Designing a nanobody against a DUF2089 protein

Our target is a DUF2089 domain-containing protein from Thermotogota, possibly just one domain of it.

Here is its sequence: MHDVLKKCPVCGGRLFATSLKCLNCKSTFQGRFSLNEFSTLSQDALNFLRVYLKNRGNLSKVAEIMNISYPTAHVWFSNVLKQLGYLQPSEQVGKTFYVDVADVLEDLENGDINFQEALNVLKTGKKRRDSS

The binder is a nanobody, and it starts as: QVQLQESGGGLVQAGGSLRLSCAASGSTYTFNRSGWYRQAPGKLRELVAAIDFFGLLEYADSVKGRFTISRDNAKNTVYLQMNSLKAEDTAVYYCNALRMYGTDVSHYWGQGTQVTVSS

The site is mostly helical. It offers nonpolar side chains such as F48, V51, M66 and W76, alongside acidic D44, polar N47, and basic R50 and K54. Numbering runs sequentially along each chain, with no antibody scheme. Mutations are always in the binder, and the residues they touch are always the target's. Every structure and every effect on binding here is computed rather than measured.

Let's talk about M100→L, our first trial. This CDR3 methionine rests against the target's N47, F48 and M66, with a backbone hydrogen bond to N47. The mutation is predicted to help binding. Leucine keeps the same contacts, so they don't explain the gain, though a less flexible side chain may settle more easily. This becomes the working design, the one we build on and compare against.

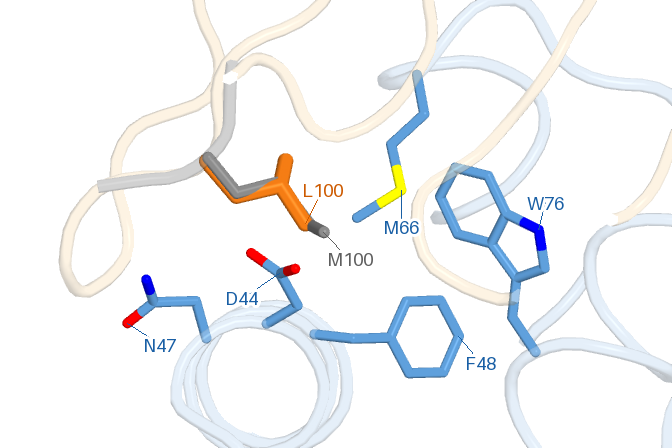
M100→L near target N47, F48 and M66, with the old side chain gray, the new one orange and target residues blue. In every panel, a dashed line is a polar contact in that particular model; the text goes by what most predictions agree on, which may be fewer bonds.

Trial 2 pairs N32→K in CDR1 with H107→V in CDR3. The asparagine hydrogen-bonds to D44, while the histidine bonds to the backbone of I65 and touches M66. One would expect this variant to bind more weakly than the working design. Lysine forms a salt bridge with D44, and valine touches M66 and N67, but the I65 bond disappears. The binder's L100 also loses its N47 bond and F48 contact. These losses may outweigh the gains.

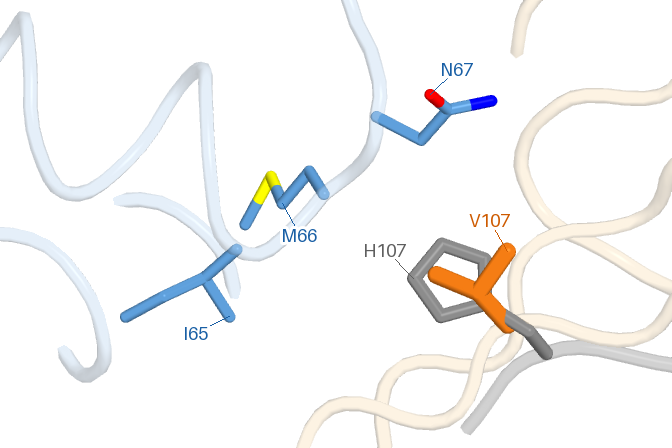
H107→V beside target I65, M66 and N67.

Trial 3 combines N32→S with G102→F and T103→I in CDR3. The asparagine bonds to D44, the glycine's backbone bonds to N47, and the threonine lies against R50 and K54. Predicted binding is improved, and all three carry forward. Both bonds survive, isoleucine keeps threonine's partners, and phenylalanine adds contact with R50. Arginine and lysine have long hydrocarbon stems, which may welcome nonpolar neighbors, but no single mutation can take the credit.

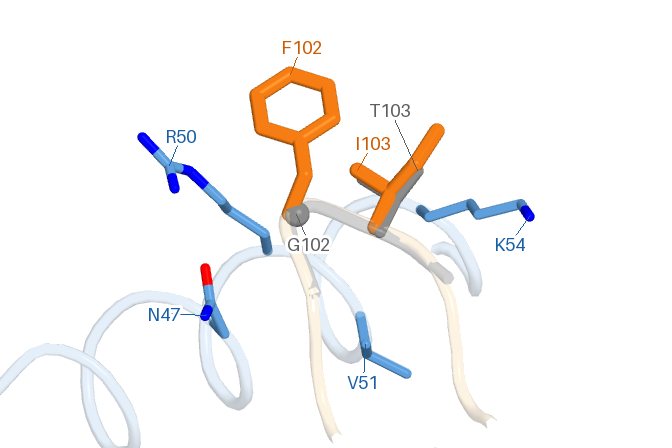
G102→F and T103→I with target N47, R50, V51 and K54.

Trial 4 makes F54→L in CDR2 and Y101→F in CDR3. The old phenylalanine touches W76 and N79, and the tyrosine only grazes N47. With these mutations, modelled binding improves, so both join the working design. Leucine retains just N79, the new phenylalanine still grazes N47, and the binder's E58 loses a hydrogen bond to T72. The contacts don't account for this gain.

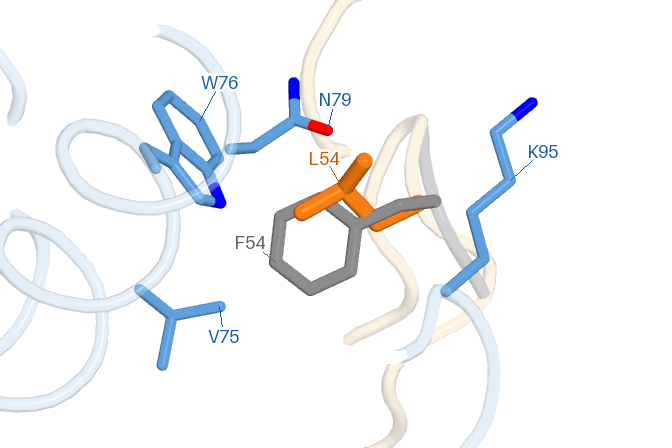
F54→L near target V75, W76 and N79, with the old binder overlaid on the new pose.

Trial 5 brings D52→E and F53→Y in CDR2, plus L98→D in CDR3. All three old residues touch W76, the aspartate with a hydrogen bond. The phenylalanine also meets D44, and the leucine M66. Binding-wise, this variant is predicted to be severely impaired. The pose shifts: glutamate turns to I68, S69 and T72, tyrosine keeps only W76, and the new aspartate hardly reaches M66 and N67. Disrupted packing around W76, with a charge replacing leucine, is a plausible cause.

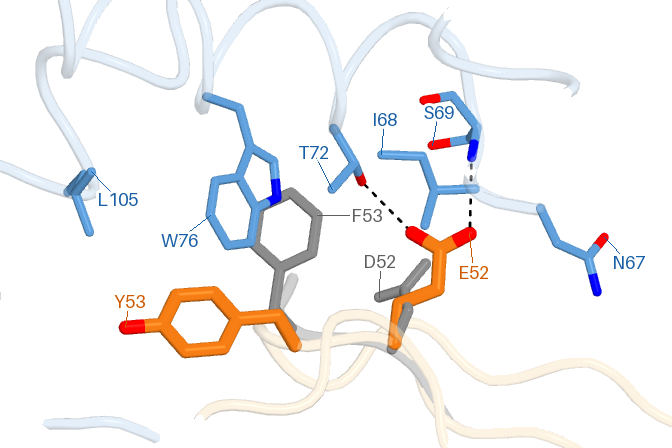
D52→E and F53→Y near target I68, S69, T72 and W76, with the old binder overlaid.

Let's talk about H107→M, trial 6. The histidine bonds to the I65 backbone and touches M66 and N67. Predicted binding hardly changes, so histidine stays. Methionine contacts only M66, which suggests that the hydrogen bond is dispensable.

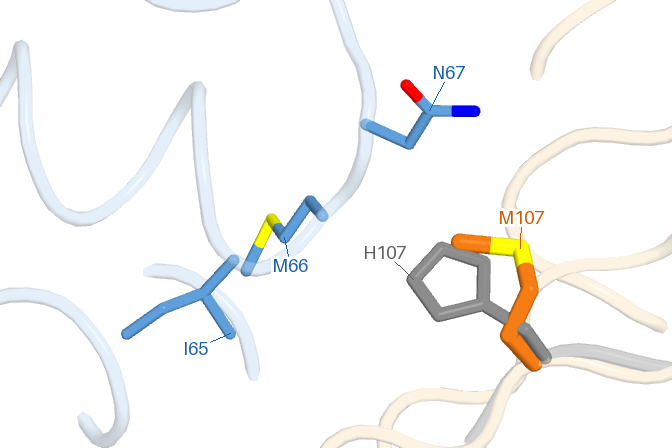
H107→M beside target I65, M66 and N67.

Trial 7 is G55→W, at a CDR2 glycine with no lasting target contact. One would expect this variant to bind about as tightly as the working design. Tryptophan finds no stable partner either, so its bulk apparently adds nothing, and glycine stays.

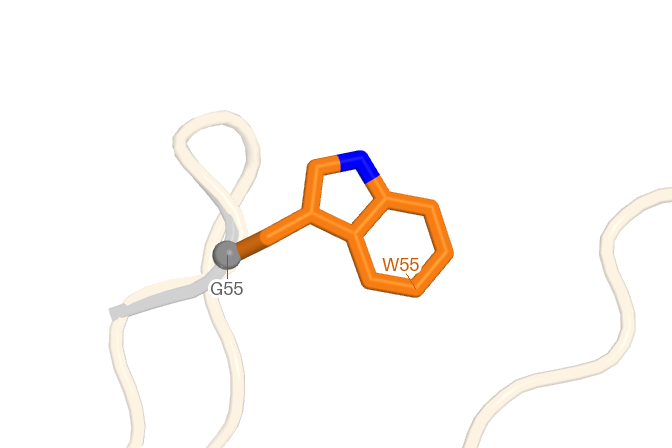
G55→W, with no target residue near enough to draw.

Trial 8 combines L100→I, F102→R and I103→T. The leucine touches N47, F48 and M66, the phenylalanine R50, and the isoleucine R50 and K54. Computed binding is impaired. The new isoleucine misses F48, threonine keeps the same partners, and arginine puts a positive charge beside R50. Repulsion and lost packing could both contribute.

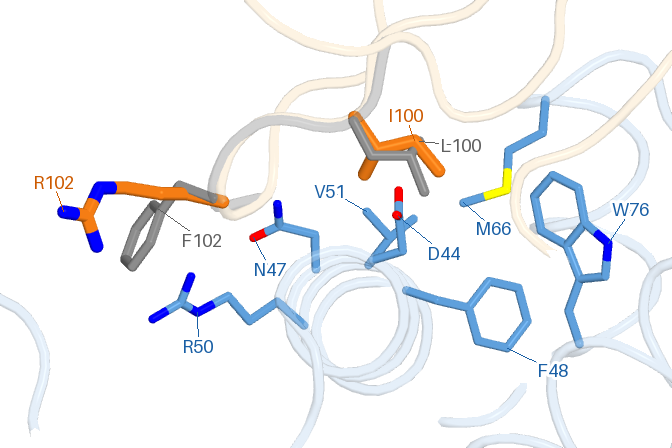
L100→I and F102→R with target N47, F48, R50 and M66.

Trial 9 makes L56→W in CDR2, along with F101→N and I103→Q. The leucine sits against V75, the phenylalanine grazes N47, and the isoleucine covers R50 and K54. If these were made, we would expect binding to be badly compromised. Tryptophan keeps V75 and adds K95, T96 and F97, and asparagine still grazes N47. Glutamine, however, leaves R50 and scarcely reaches K54, and the binder's L98 loses M66. Looser CDR3 packing may cost more than tryptophan supplies.

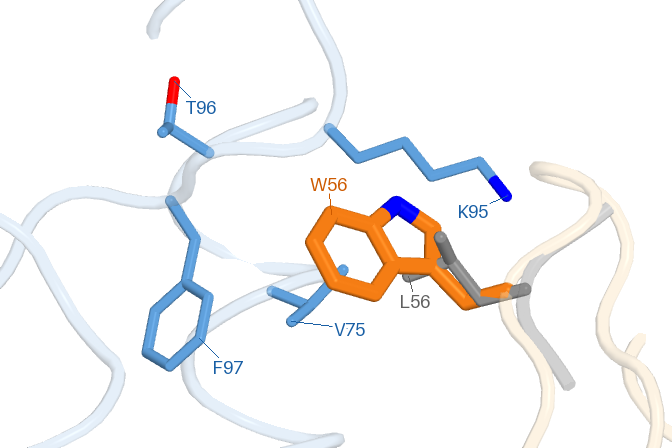
L56→W with target V75, K95, T96 and F97.

Trial 10 pairs L54→Q with V105→Y. The leucine touches N79, while the CDR3 valine nestles among V51, I65 and M66. In predicted binding, this variant is greatly impaired. Glutamine keeps N79, and tyrosine holds I65 and M66, adding a bond to the I65 backbone but losing V51. Hydrogen bonds appear elsewhere too, so the contacts give no clear answer; perhaps the ring is too large for valine's niche.

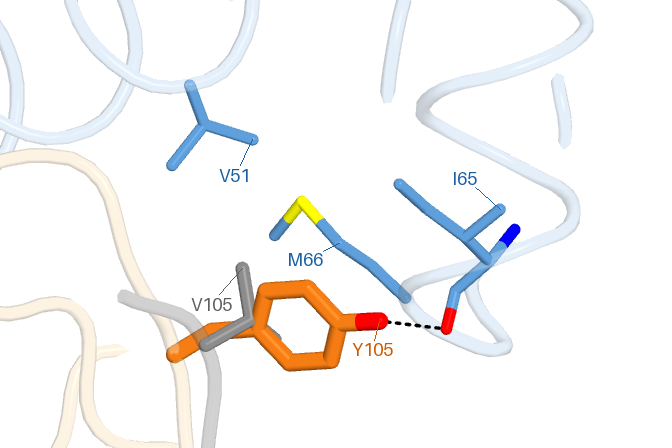
V105→Y among target V51, I65 and M66.

Let's turn to L56→I, trial 11, where leucine leans on V75. It makes little difference to modelled binding, and leucine stays. Isoleucine only brushes V75, suggesting that this contact contributes little.

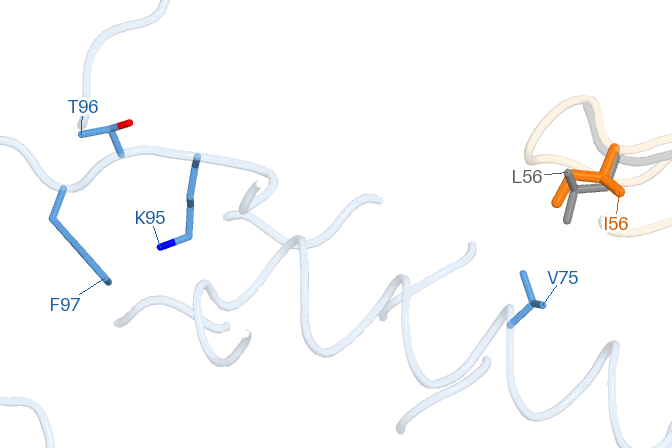
L56→I near target V75, K95, T96 and F97.

Trial 12 is S32→D. The serine bonds to D44 and touches W76. One would expect binding about as tight as the working design's, so serine remains. Aspartate loses both contacts and puts a negative charge near D44, leaving the tolerance unexplained.

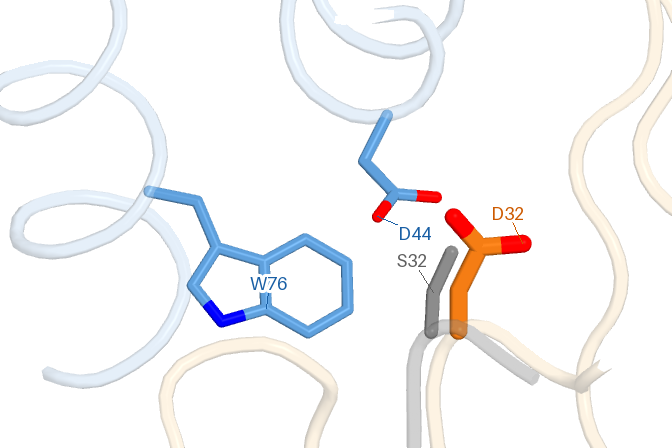
S32→D with target D44 and W76.

Trial 13 pairs F53→K with F102→N. The first ring lies against D44 and W76, the second against R50. Predicted binding under these mutations is impaired. Lysine gains a salt bridge to D44 and asparagine a hydrogen bond to R50, but binder positions 33, 53 and 98 all lose W76. Although the binder's L54 picks up V75 and W76, the new contacts seem a poor trade for the old packing.

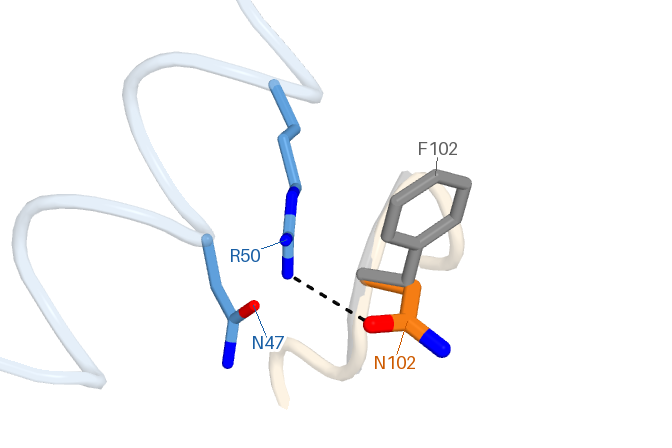
F102→N beside target N47 and R50, with the old binder overlaid.

Trial 14 makes F53→P and I103→K. The phenylalanine touches D44 and W76, and the isoleucine R50 and K54. If both were made, binding would be expected to suffer greatly. Proline keeps only D44, while lysine keeps both partners but brings like charge close to the target's K54. The binder's D52 loses its bond to W76, and its R33 and L98 lose that ring too. Repulsion and rearrangement around W76 are both plausible causes.

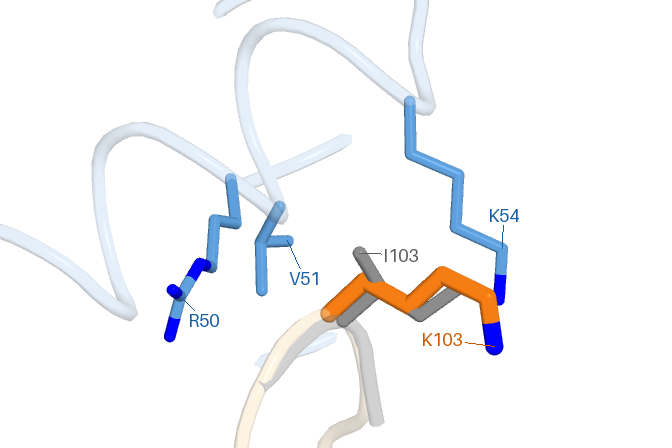
I103→K with target R50, V51 and K54.

Trial 15 is L54→M, where leucine touches N79. Binding-wise, the prediction is essentially unchanged, and leucine stays. Methionine reaches W76 as well as N79, so extra contact from this position seems to matter little.

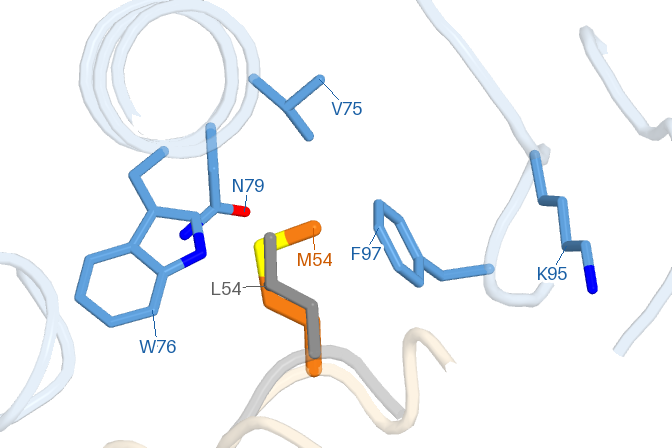
L54→M near target V75, W76 and N79.

Let's talk about F53→Y, E58→Q and F102→I, trial 16. The first ring touches D44 and W76, the CDR2 glutamate skims S69 and T72, and the second ring meets R50. The combination is predicted to hurt binding badly. Tyrosine and isoleucine keep the old partners, and glutamine has no lasting contact. Such small differences don't explain so large a loss.

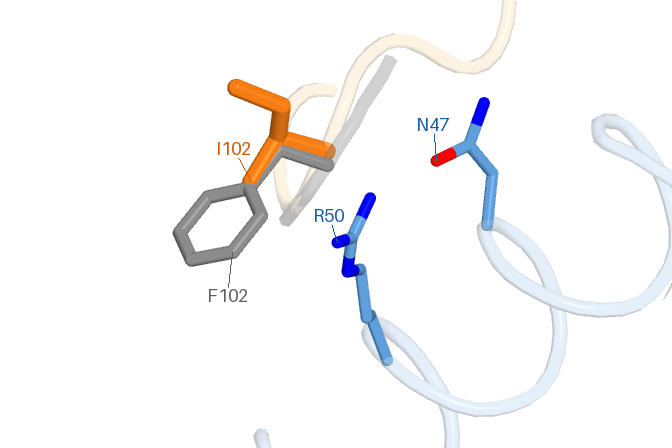
F102→I beside target N47 and R50, with the old binder overlaid.

The best design is therefore the one from trial 4, carrying N32→S, F54→L, M100→L, Y101→F, G102→F and T103→I. Its interface is confidently modelled, and it is predicted to bind far better than the start.

Its sequence is: QVQLQESGGGLVQAGGSLRLSCAASGSTYTFSRSGWYRQAPGKLRELVAAIDFLGLLEYADSVKGRFTISRDNAKNTVYLQMNSLKAEDTAVYYCNALRLFFIDVSHYWGQGTQVTVSS

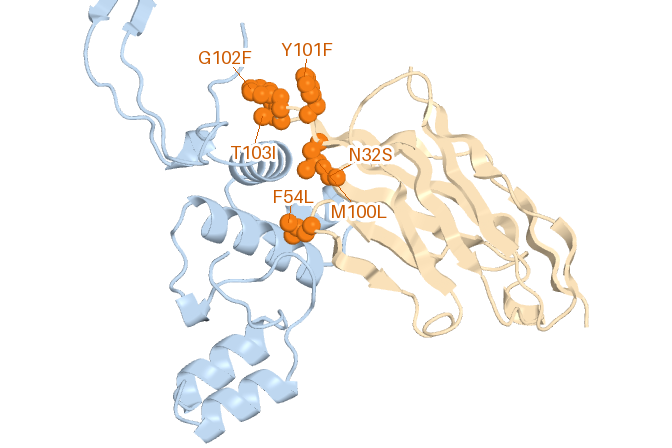
The final complex, with the target pale blue, the binder pale orange and the changed side chains as orange spheres.

So what does this target want? The predictions favor surrounding its W76 with the binder's R33, F53 and L98, plus a hydrogen bond from D52. Along CDR3, they favor nonpolar side chains: leucine at 100 against F48 and M66, phenylalanine at 102 and isoleucine at 103 along R50 and K54, and a compact valine at 105. The backbone at 100 and 102 holds the target's N47. Only leucine at 100 shows its benefit in isolation, while binder positions 32, 54, 55, 56 and 107 each tolerate a substitution.

The predictions disfavor designs that put positive charge beside the target's R50 and K54, strip packing from its W76, or trade nonpolar contacts for polar ones, even when a new salt bridge or hydrogen bond comes with the trade.